The binder covers a surface of helices, strands and loops on a DUF6879 family protein from Nocardia, where aromatic and aliphatic side chains lie among charged ones. The binder is a nanobody (VHH) of 126 residues, numbered sequentially along the chain rather than by an antibody scheme. All structures and outcomes here are computed, not measured, so read each effect on binding as a prediction.

Target sequence: MKILQADEFLGLFEQCKESAFHIEVRDAYAVPDESEPFRRFLRNEEDDYEWFRDWLNIVNALGKRGAIMTRVRVVTEPHSDYHRWLLKTTKLNAEAGEDIRYLSRQMVDASKVPSDDWWIFDNHQVVFNLVDNEGRPAGGAATTDIQIVEHCRRVREQLWEMAIPYPEYFRSSAEGTDRP

Starting nanobody: EVQLVESGGGLVQPGGSLRLSCAASGRTGSLFSMAWFRQAPGQEREFVAGINVLSGSTLYADSVRGRFTNSRDNSKNTLYLQMNSLRAEDTAVYYCAARAWNPDRPLYSAGTMNYWGQGTLVTVSS

Backbone model:
Amino acid sequence: MKILQADEFLGLFEQCKESAFHIEVRDAYAVPDESEPFRRFLRNEEDDYEWFRDWLNIVNALGKRGAIMTRVRVVTEPHSDYHRWLLKTTKLNAEAGEDIRYLSRQMVDASKVPSDDWWIFDNHQVVFNLVDNEGRPAGGAATTDIQIVEHCRRVREQLWEMAIPYPEYFRSSAEGTDRP
Amino acid sequence: EVQLVESGGGLVQPGGSLRLSCAASGRTGSLFSMAWFRQAPGQEREFVAGINVLSGSTLYADSVRGRFTNSRDNSKNTLYLQMNSLRAEDTAVYYCAARAWNPDRPLYSAGTMNYWGQGTLVTVSS
């Protein structure tokens, strides 16, 4: 596996021709409460989402080139304040062109859920999101190994079919029922 | 491994200015963001200002917006914090931090920063 530099990883989105898929299993539980956008959410303050603009531009550009970005987020219910915030900001990902689905961890066999977050680009390259001993992001490891790629593609297929599209998931959650 | 070294702290009168520097060395090509945090005695560490290393986009805490300016010199891997109109409540140890991954997440959470400097003390007092 090759450890990617930041510009090499961002380059994969620019080079992506057909698809980029991301599975999130780890970050659902570990985002610190002190992030300024999250604090703004907790105070019921307006957010112009300037902090998210760079990512949303990447998503939009990928879609304009005709590629499809998909994502599955595995989450635990009931939702923490962090998950309530995440559900709100997912609207921006979706508007920028991501096809995002949510999967409740209680509704899936634990053996089917990967232990790591990863990306698949164009069905032939996997990038594992590395973490350090304390669970913080520690870079990405890329591979084109056929056995690894085929395994990740099978996992993607299984989880994508079980996961619920964001608009439906949001409507059925506490965040999606704001009226009395 | 990335090393971060802050400098430029000191004693300044209210209304004065200081410029902090954070020099990054080592495997800096892995970095997506750099940021300044501060910690006053008896307080939790708080976000001050951040920059996306690749795009140059900046973010500021409300308490410093309009007074502090974050910038960087890519050729030197150095992050600067220009602090103007300093107040007594800006007194703190200022820490530089950097993050290696996940551009699709908030880039400036203290708990997800991979690298930290040792800090530089800023005292605003008459």

Each step makes changes to the template, meaning the best nanobody design so far.

## Step 1: G29P/W101R

Q: Is the G29P/W101R variant predicted to be a stronger binder than the template, or a weaker one?

A: A far weaker one, and the template stays. In the template, G29 of CDR1 forms a backbone-to-backbone hydrogen bond with target A6, while W101 of CDR3 rests against target F9, N129, P137, G139 and G140. The variant cannot be placed reliably. Proline lacks a backbone NH and arginine brings charge to a largely nonpolar patch, so either could be responsible.

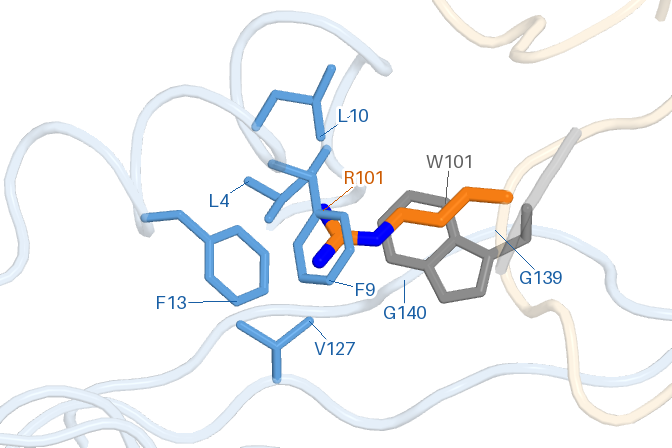
W101R is laid onto the earlier pose, with the old side chain gray, the new one orange, and target residues including F9, V127 and G139 blue. In every panel, a dashed line is a polar contact in that particular model; some don't hold up in repeat predictions, and the text doesn't count them.

## Step 2: F32K/G111F

Q: The F32K/G111F variant and the template are predicted to bind about equally. True or false?

A: False; predicted binding is much worse, and both changes are dropped. Binder F32 originally lies against target A6, F9 and L10, and binder G111 just grazes target P32 and R136. No dependable pose emerges for the variant. Lysine probably suits the hydrophobic patch poorly, though added bulk at 111 may also matter.

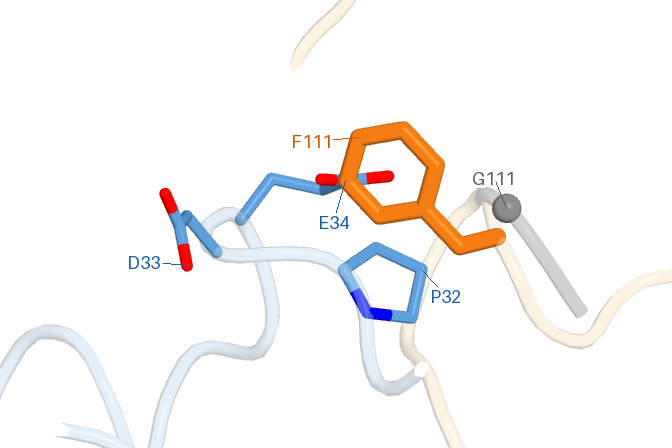
G111F is laid onto the earlier pose beside target P32, D33 and E34.

## Step 3: R27L/L54R

Q: True or false: R27L/L54R strengthens predicted binding.

A: False; predicted binding weakens, so the template stands. Binder position 27 loses its faint contact with target I3 and Q5. In CDR2, L54 touches target A6 and L10, whereas arginine keeps L10, leaves A6 and forms a salt bridge with target D7. The new charge pair apparently fails to repay what is lost.

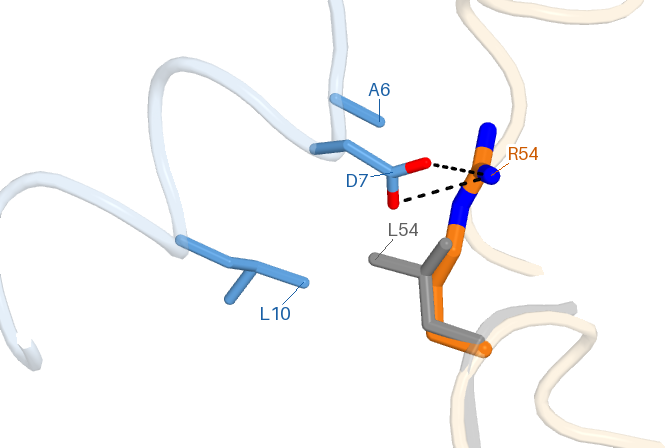
L54R is shown with target A6, D7 and L10.

## Step 4: L54Y/T112Y

Q: Could you say whether L54Y/T112Y is favorable for modeled binding?

A: It is unfavorable in the model and is not kept. Binder Y54 retains leucine's contacts with target A6 and L10 and adds D7. Binder Y112 keeps target P137 but trades P32 for Y29. These contacts do not explain the decline, although large rings may fit less comfortably.

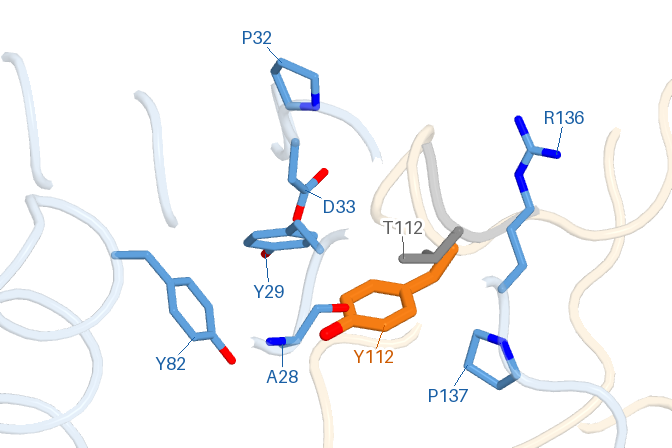
T112Y is shown among target residues including Y29, P32 and P137.

## Step 5: R105K/S109I

Q: Is R105K/S109I expected to be affinity-enhancing, affinity-reducing or affinity-neutral?

A: Affinity-reducing, by prediction, so the template is unchanged. Binder R105 forms salt bridges with target E24 and D27; lysine keeps only E24 and remains near the positive target residues R71 and R73. Binder position 109 moves from target P32 to S35. Arginine's broader charged group may span the acids better, but its effect is not isolated.

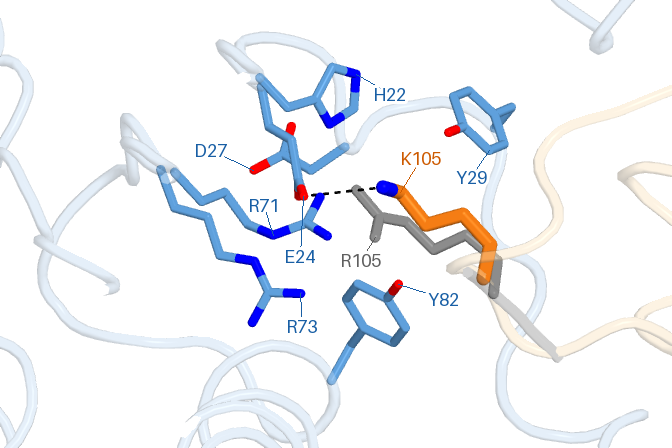
R105K is shown with target residues including E24, D27, R71 and R73.

## Step 6: A100L/Y108F

Q: Which better describes A100L/Y108F in the model: a stronger binder than the template, or a weaker one?

A: A stronger predicted binder, and it becomes the template. Binder A100 only brushes target P137 and G139, while leucine settles against A138. Binder Y108 has no consistent partner, and phenylalanine lightly meets target E34, S35 and E36. Either fuller packing or removal of the hydroxyl could help.

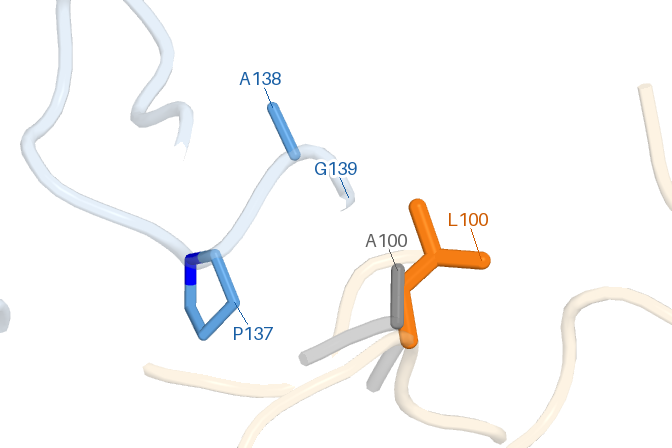
A100L is shown beside target P137, A138 and G139.

## Step 7: P106I/S109Q

Q: P106I/S109Q leaves computed binding about equal to the template's. True or false?

A: False; computed binding is worse, and the pair is set aside. Binder P106 sits against target W51, which isoleucine scarcely reaches. In this template, binder S109 hydrogen-bonds to the backbone of target V31 and touches E34 and S35; glutamine instead makes a backbone hydrogen bond to S35 and meets P37. The pose shifts, bringing binder framework residues F37 and F47 onto the target while binder L59 leaves target E50 and W51. Losing proline's rigidity may contribute.

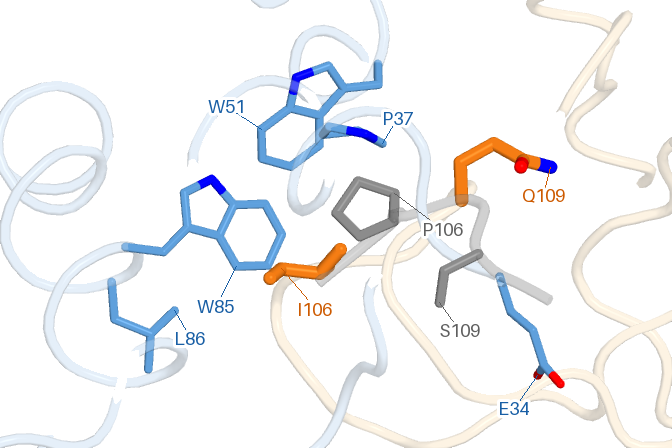
S109Q and P106I are shown near target E34, P37, W51 and W85, with the old binder laid onto the new pose.

## Step 8: S30L/T112L

Q: True or false: S30L/T112L is predicted to strengthen binding.

A: True, predicted binding improves, and both changes enter the template. Binder position 30 exchanges a backbone hydrogen bond to target Q5 for packing against that residue. Binder position 112 moves from target A30 to Y29. The added nonpolar surface may outweigh the contacts lost elsewhere, between binder F32 and target L10 and between binder P103 and target F9 and L10.

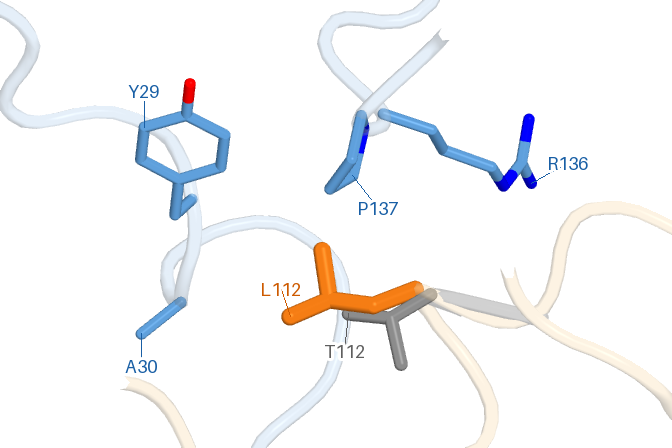
T112L is shown with target Y29, A30, R136 and P137.

## Step 9: L100A/L112T

Q: Is L100A/L112T a favorable change for predicted binding?

A: It is predicted to be neutral, and the template keeps both leucines. Binder A100 gives up target A138 and only skims G139, while binder T112 meets target P137 instead of Y29. Elsewhere, binder F32 gains target F9 and L10, and binder W101 gains target V127. This variant differs from the start only by S30L/Y108F, suggesting that those two together can sustain the gains so far.

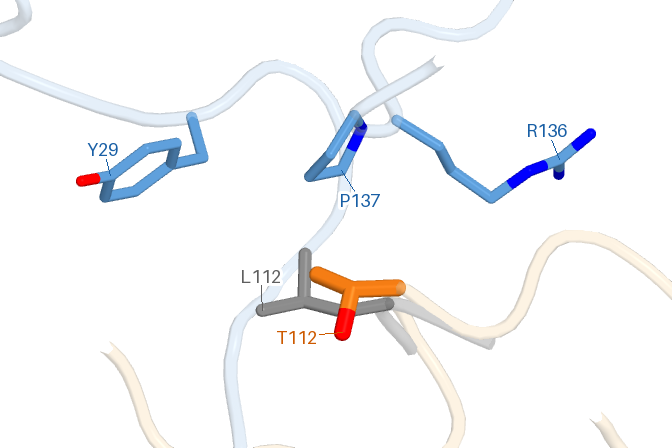
L112T is shown with target Y29, R136 and P137.

## Step 10: L59I/A110S

Q: How would you categorize the modeled effect of L59I/A110S on affinity: enhancing, reducing or neutral?

A: Neutral in the model, so neither change is adopted. Binder I59 keeps leucine's contact with target W51 but loses E50. Binder A110 has no stable contact, whereas serine hydrogen-bonds to target E34. The effects may cancel, or the new bonds may merely replace bonds to water.

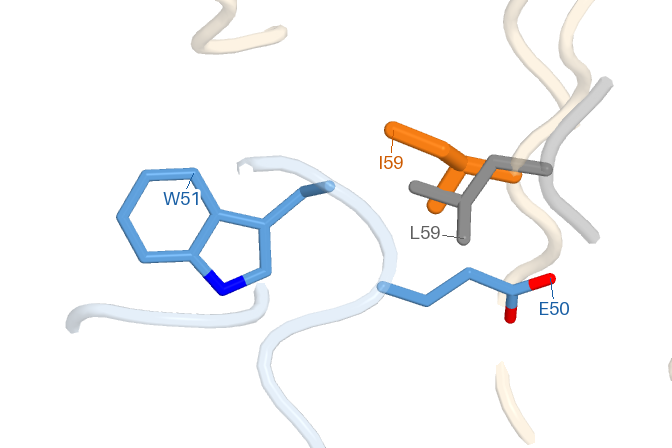
L59I is shown beside target E50 and W51.

## Step 11: S55T/A110R

Q: Should S55T/A110R be expected to bind more strongly than the template, or more weakly?

A: Neither; predicted binding is about equivalent, and the template stays. Binder T55 preserves serine's hydrogen bond to target D54 and adds packing there. Arginine gives the previously unengaged binder position 110 a salt bridge with target E34, but it also approaches target R39, whose repulsion may offset the attraction.

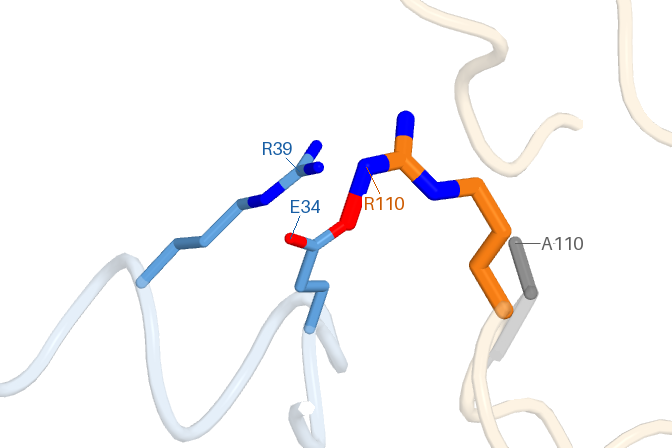
A110R is shown with target E34 and R39.

## Step 12: L54G/L112F

Q: L54G/L112F and the template bind about equally in the model. True or false?

A: False; modeled binding is far worse, and the variant is discarded. Binder L54 lies across target A6, D7 and L10, and glycine holds none of them. Binder F112 meets target Y29 as leucine does. Stripping the side chain from 54, which may also loosen CDR2, is the likelier cause, though the changes are not separated.

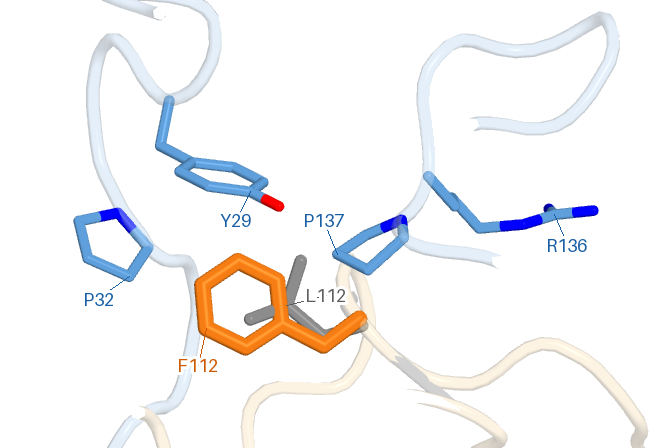
L112F is shown with target Y29, P32, R136 and P137.

## Step 13: L31I/G111R

Q: True or false: L31I/G111R strengthens computed binding.

A: True, computed binding improves, making this the new template. Binder position 31 only grazes target A6 with either side chain. Binder G111 makes a backbone hydrogen bond to target R136; arginine instead lies against target V31 and E34, forming both a salt bridge and a backbone hydrogen bond with E34. Binder F32 and P103 also regain contact with target F9. The contacts point to arginine complementing this acidic loop, although L31I may contribute.

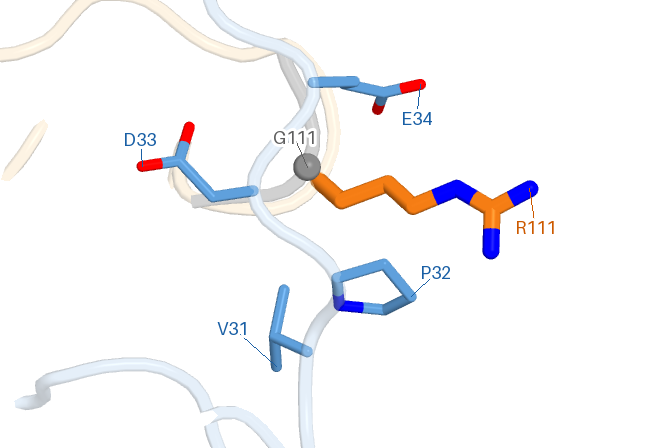
G111R is shown beside target V31, P32, D33 and E34.

## Step 14: L30F/N114R

Q: Would you expect L30F/N114R to be favorable for binding?

A: The prediction is neither favorable nor harmful, and the pair is not carried forward. Binder F30 extends leucine's contact with target Q5 to I3 and L4. Binder position 114 trades a hydrogen bond to the backbone of target P137 for a salt bridge with target D132, close to the positive target R136. Gains and costs may balance.

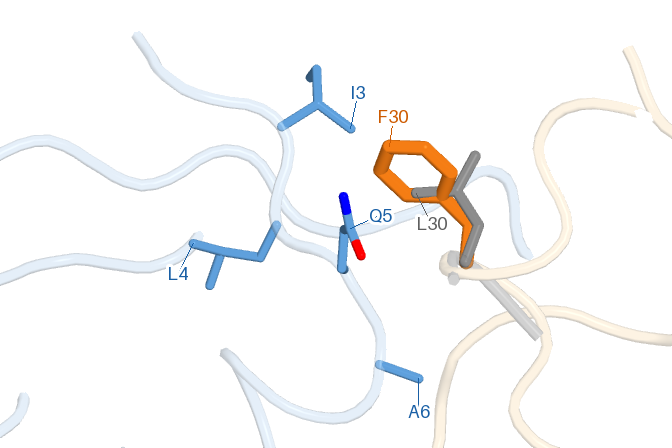
L30F is shown with target I3, L4, Q5 and A6.

## Step 15: R27Y/M113K

Q: Is R27Y/M113K predicted to enhance affinity, reduce it or leave it alone?

A: Predicted affinity falls sharply, and the template is retained. Beforehand, binder R27 has no lasting target contact and binder M113 only brushes target R136. The variant yields no trustworthy pose. Lysine might be repelled by that arginine, but such sparse contacts do not account for so large a loss.

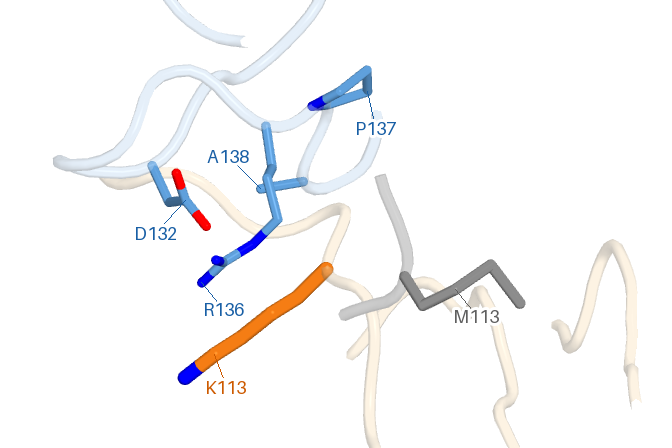
M113K is laid onto the earlier pose near target D132, R136, P137 and A138.

## Step 16: L30S/P106G

Q: Is L30S/P106G modeled as a stronger binder than the template, or a weaker one?

A: A much weaker one in the model, so neither change stays. Binder L30 rests on target Q5, while serine only skims Q5 and A6. Binder P106 sits against target W51 and F52, while glycine hardly reaches W51. Nearby, binder P103 loses target L10 and binder D104 loses target W119. Reduced packing at both sites and a more flexible CDR3 are plausible causes.

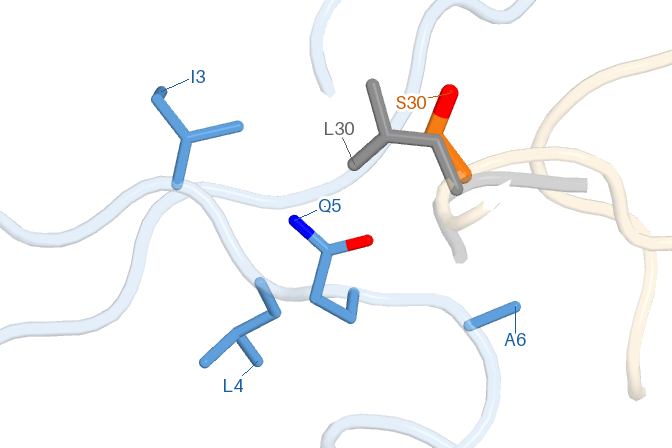
L30S is shown with target I3, L4, Q5 and A6.

## Step 17: N52E/S57Y

Q: N52E/S57Y is predicted to bind about as well as the template. True or false?

A: False; predicted binding is far worse, and the template stands. Binder N52 and S57 both hydrogen-bond to target D54. Glutamate replaces its bond with a negative charge beside that acid, while tyrosine leaves D54 to lie against target E50 and W51, bonding to the W51 backbone. Binder P103, D104 and P106 also lose contacts. Repulsion and lost hydrogen bonds probably outweigh the new packing.

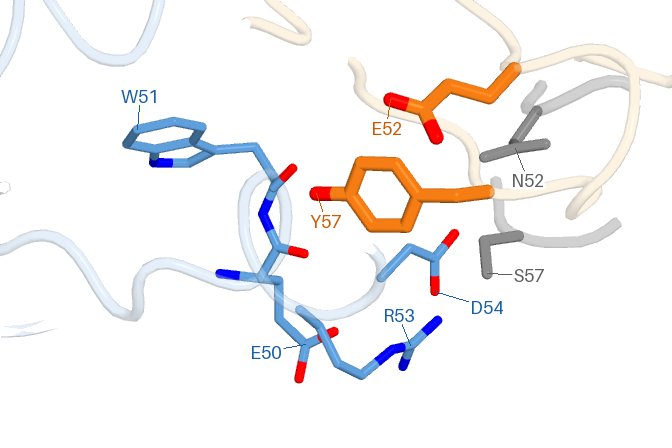
S57Y and N52E are shown with target E50, W51, R53 and D54.

## The resulting design

The best design is the template from step 13, which carries S30L/L31I/A100L/Y108F/G111R/T112L. It is predicted to bind far better than the start, and its interface is modeled with confidence.

Final nanobody: EVQLVESGGGLVQPGGSLRLSCAASGRTGLIFSMAWFRQAPGQEREFVAGINVLSGSTLYADSVRGRFTNSRDNSKNTLYLQMNSLRAEDTAVYYCAARLWNPDRPLFSARLMNYWGQGTLVTVSS

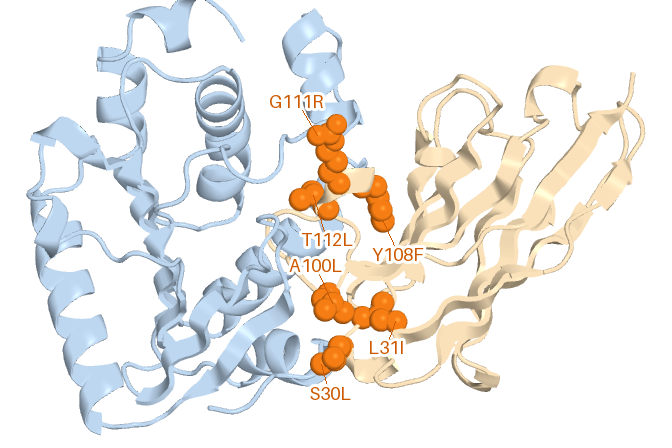
The whole final complex shows the target in pale blue and the binder in pale orange, with side chains that differ from the start as orange spheres.

## What this target wants from a binder

The predictions favor nonpolar cover for the target helix bearing A6, F9 and L10, supplied by binder F32, L54, W101 and P103. Beside it, binder G29 provides a backbone hydrogen bond, and position 30 appears to suit leucine or phenylalanine against target Q5. Binder L59, P106 and L107 provide further nonpolar packing around target W51.

Among polar contacts, the models favor small, neutral hydrogen-bonding side chains at binder 52, 55 and 57 around target D54. They retain binder D104 opposite target R71, binder D62 opposite target R40, and arginine at binder 105. Target E34 is met by binder S109 and R111. The leucines at binder 100 and 112 seem less essential, since reverting them together changes little.

Because changes come in pairs, cautions about single residues are inferences. The predictions argue against putting charge into the nonpolar cover, placing an acid beside target D54 or lysine at binder 113, and replacing binder G29 with proline or giving up L54 or P106. An extra salt bridge does not by itself promise better predicted binding, particularly when a like charge lies nearby.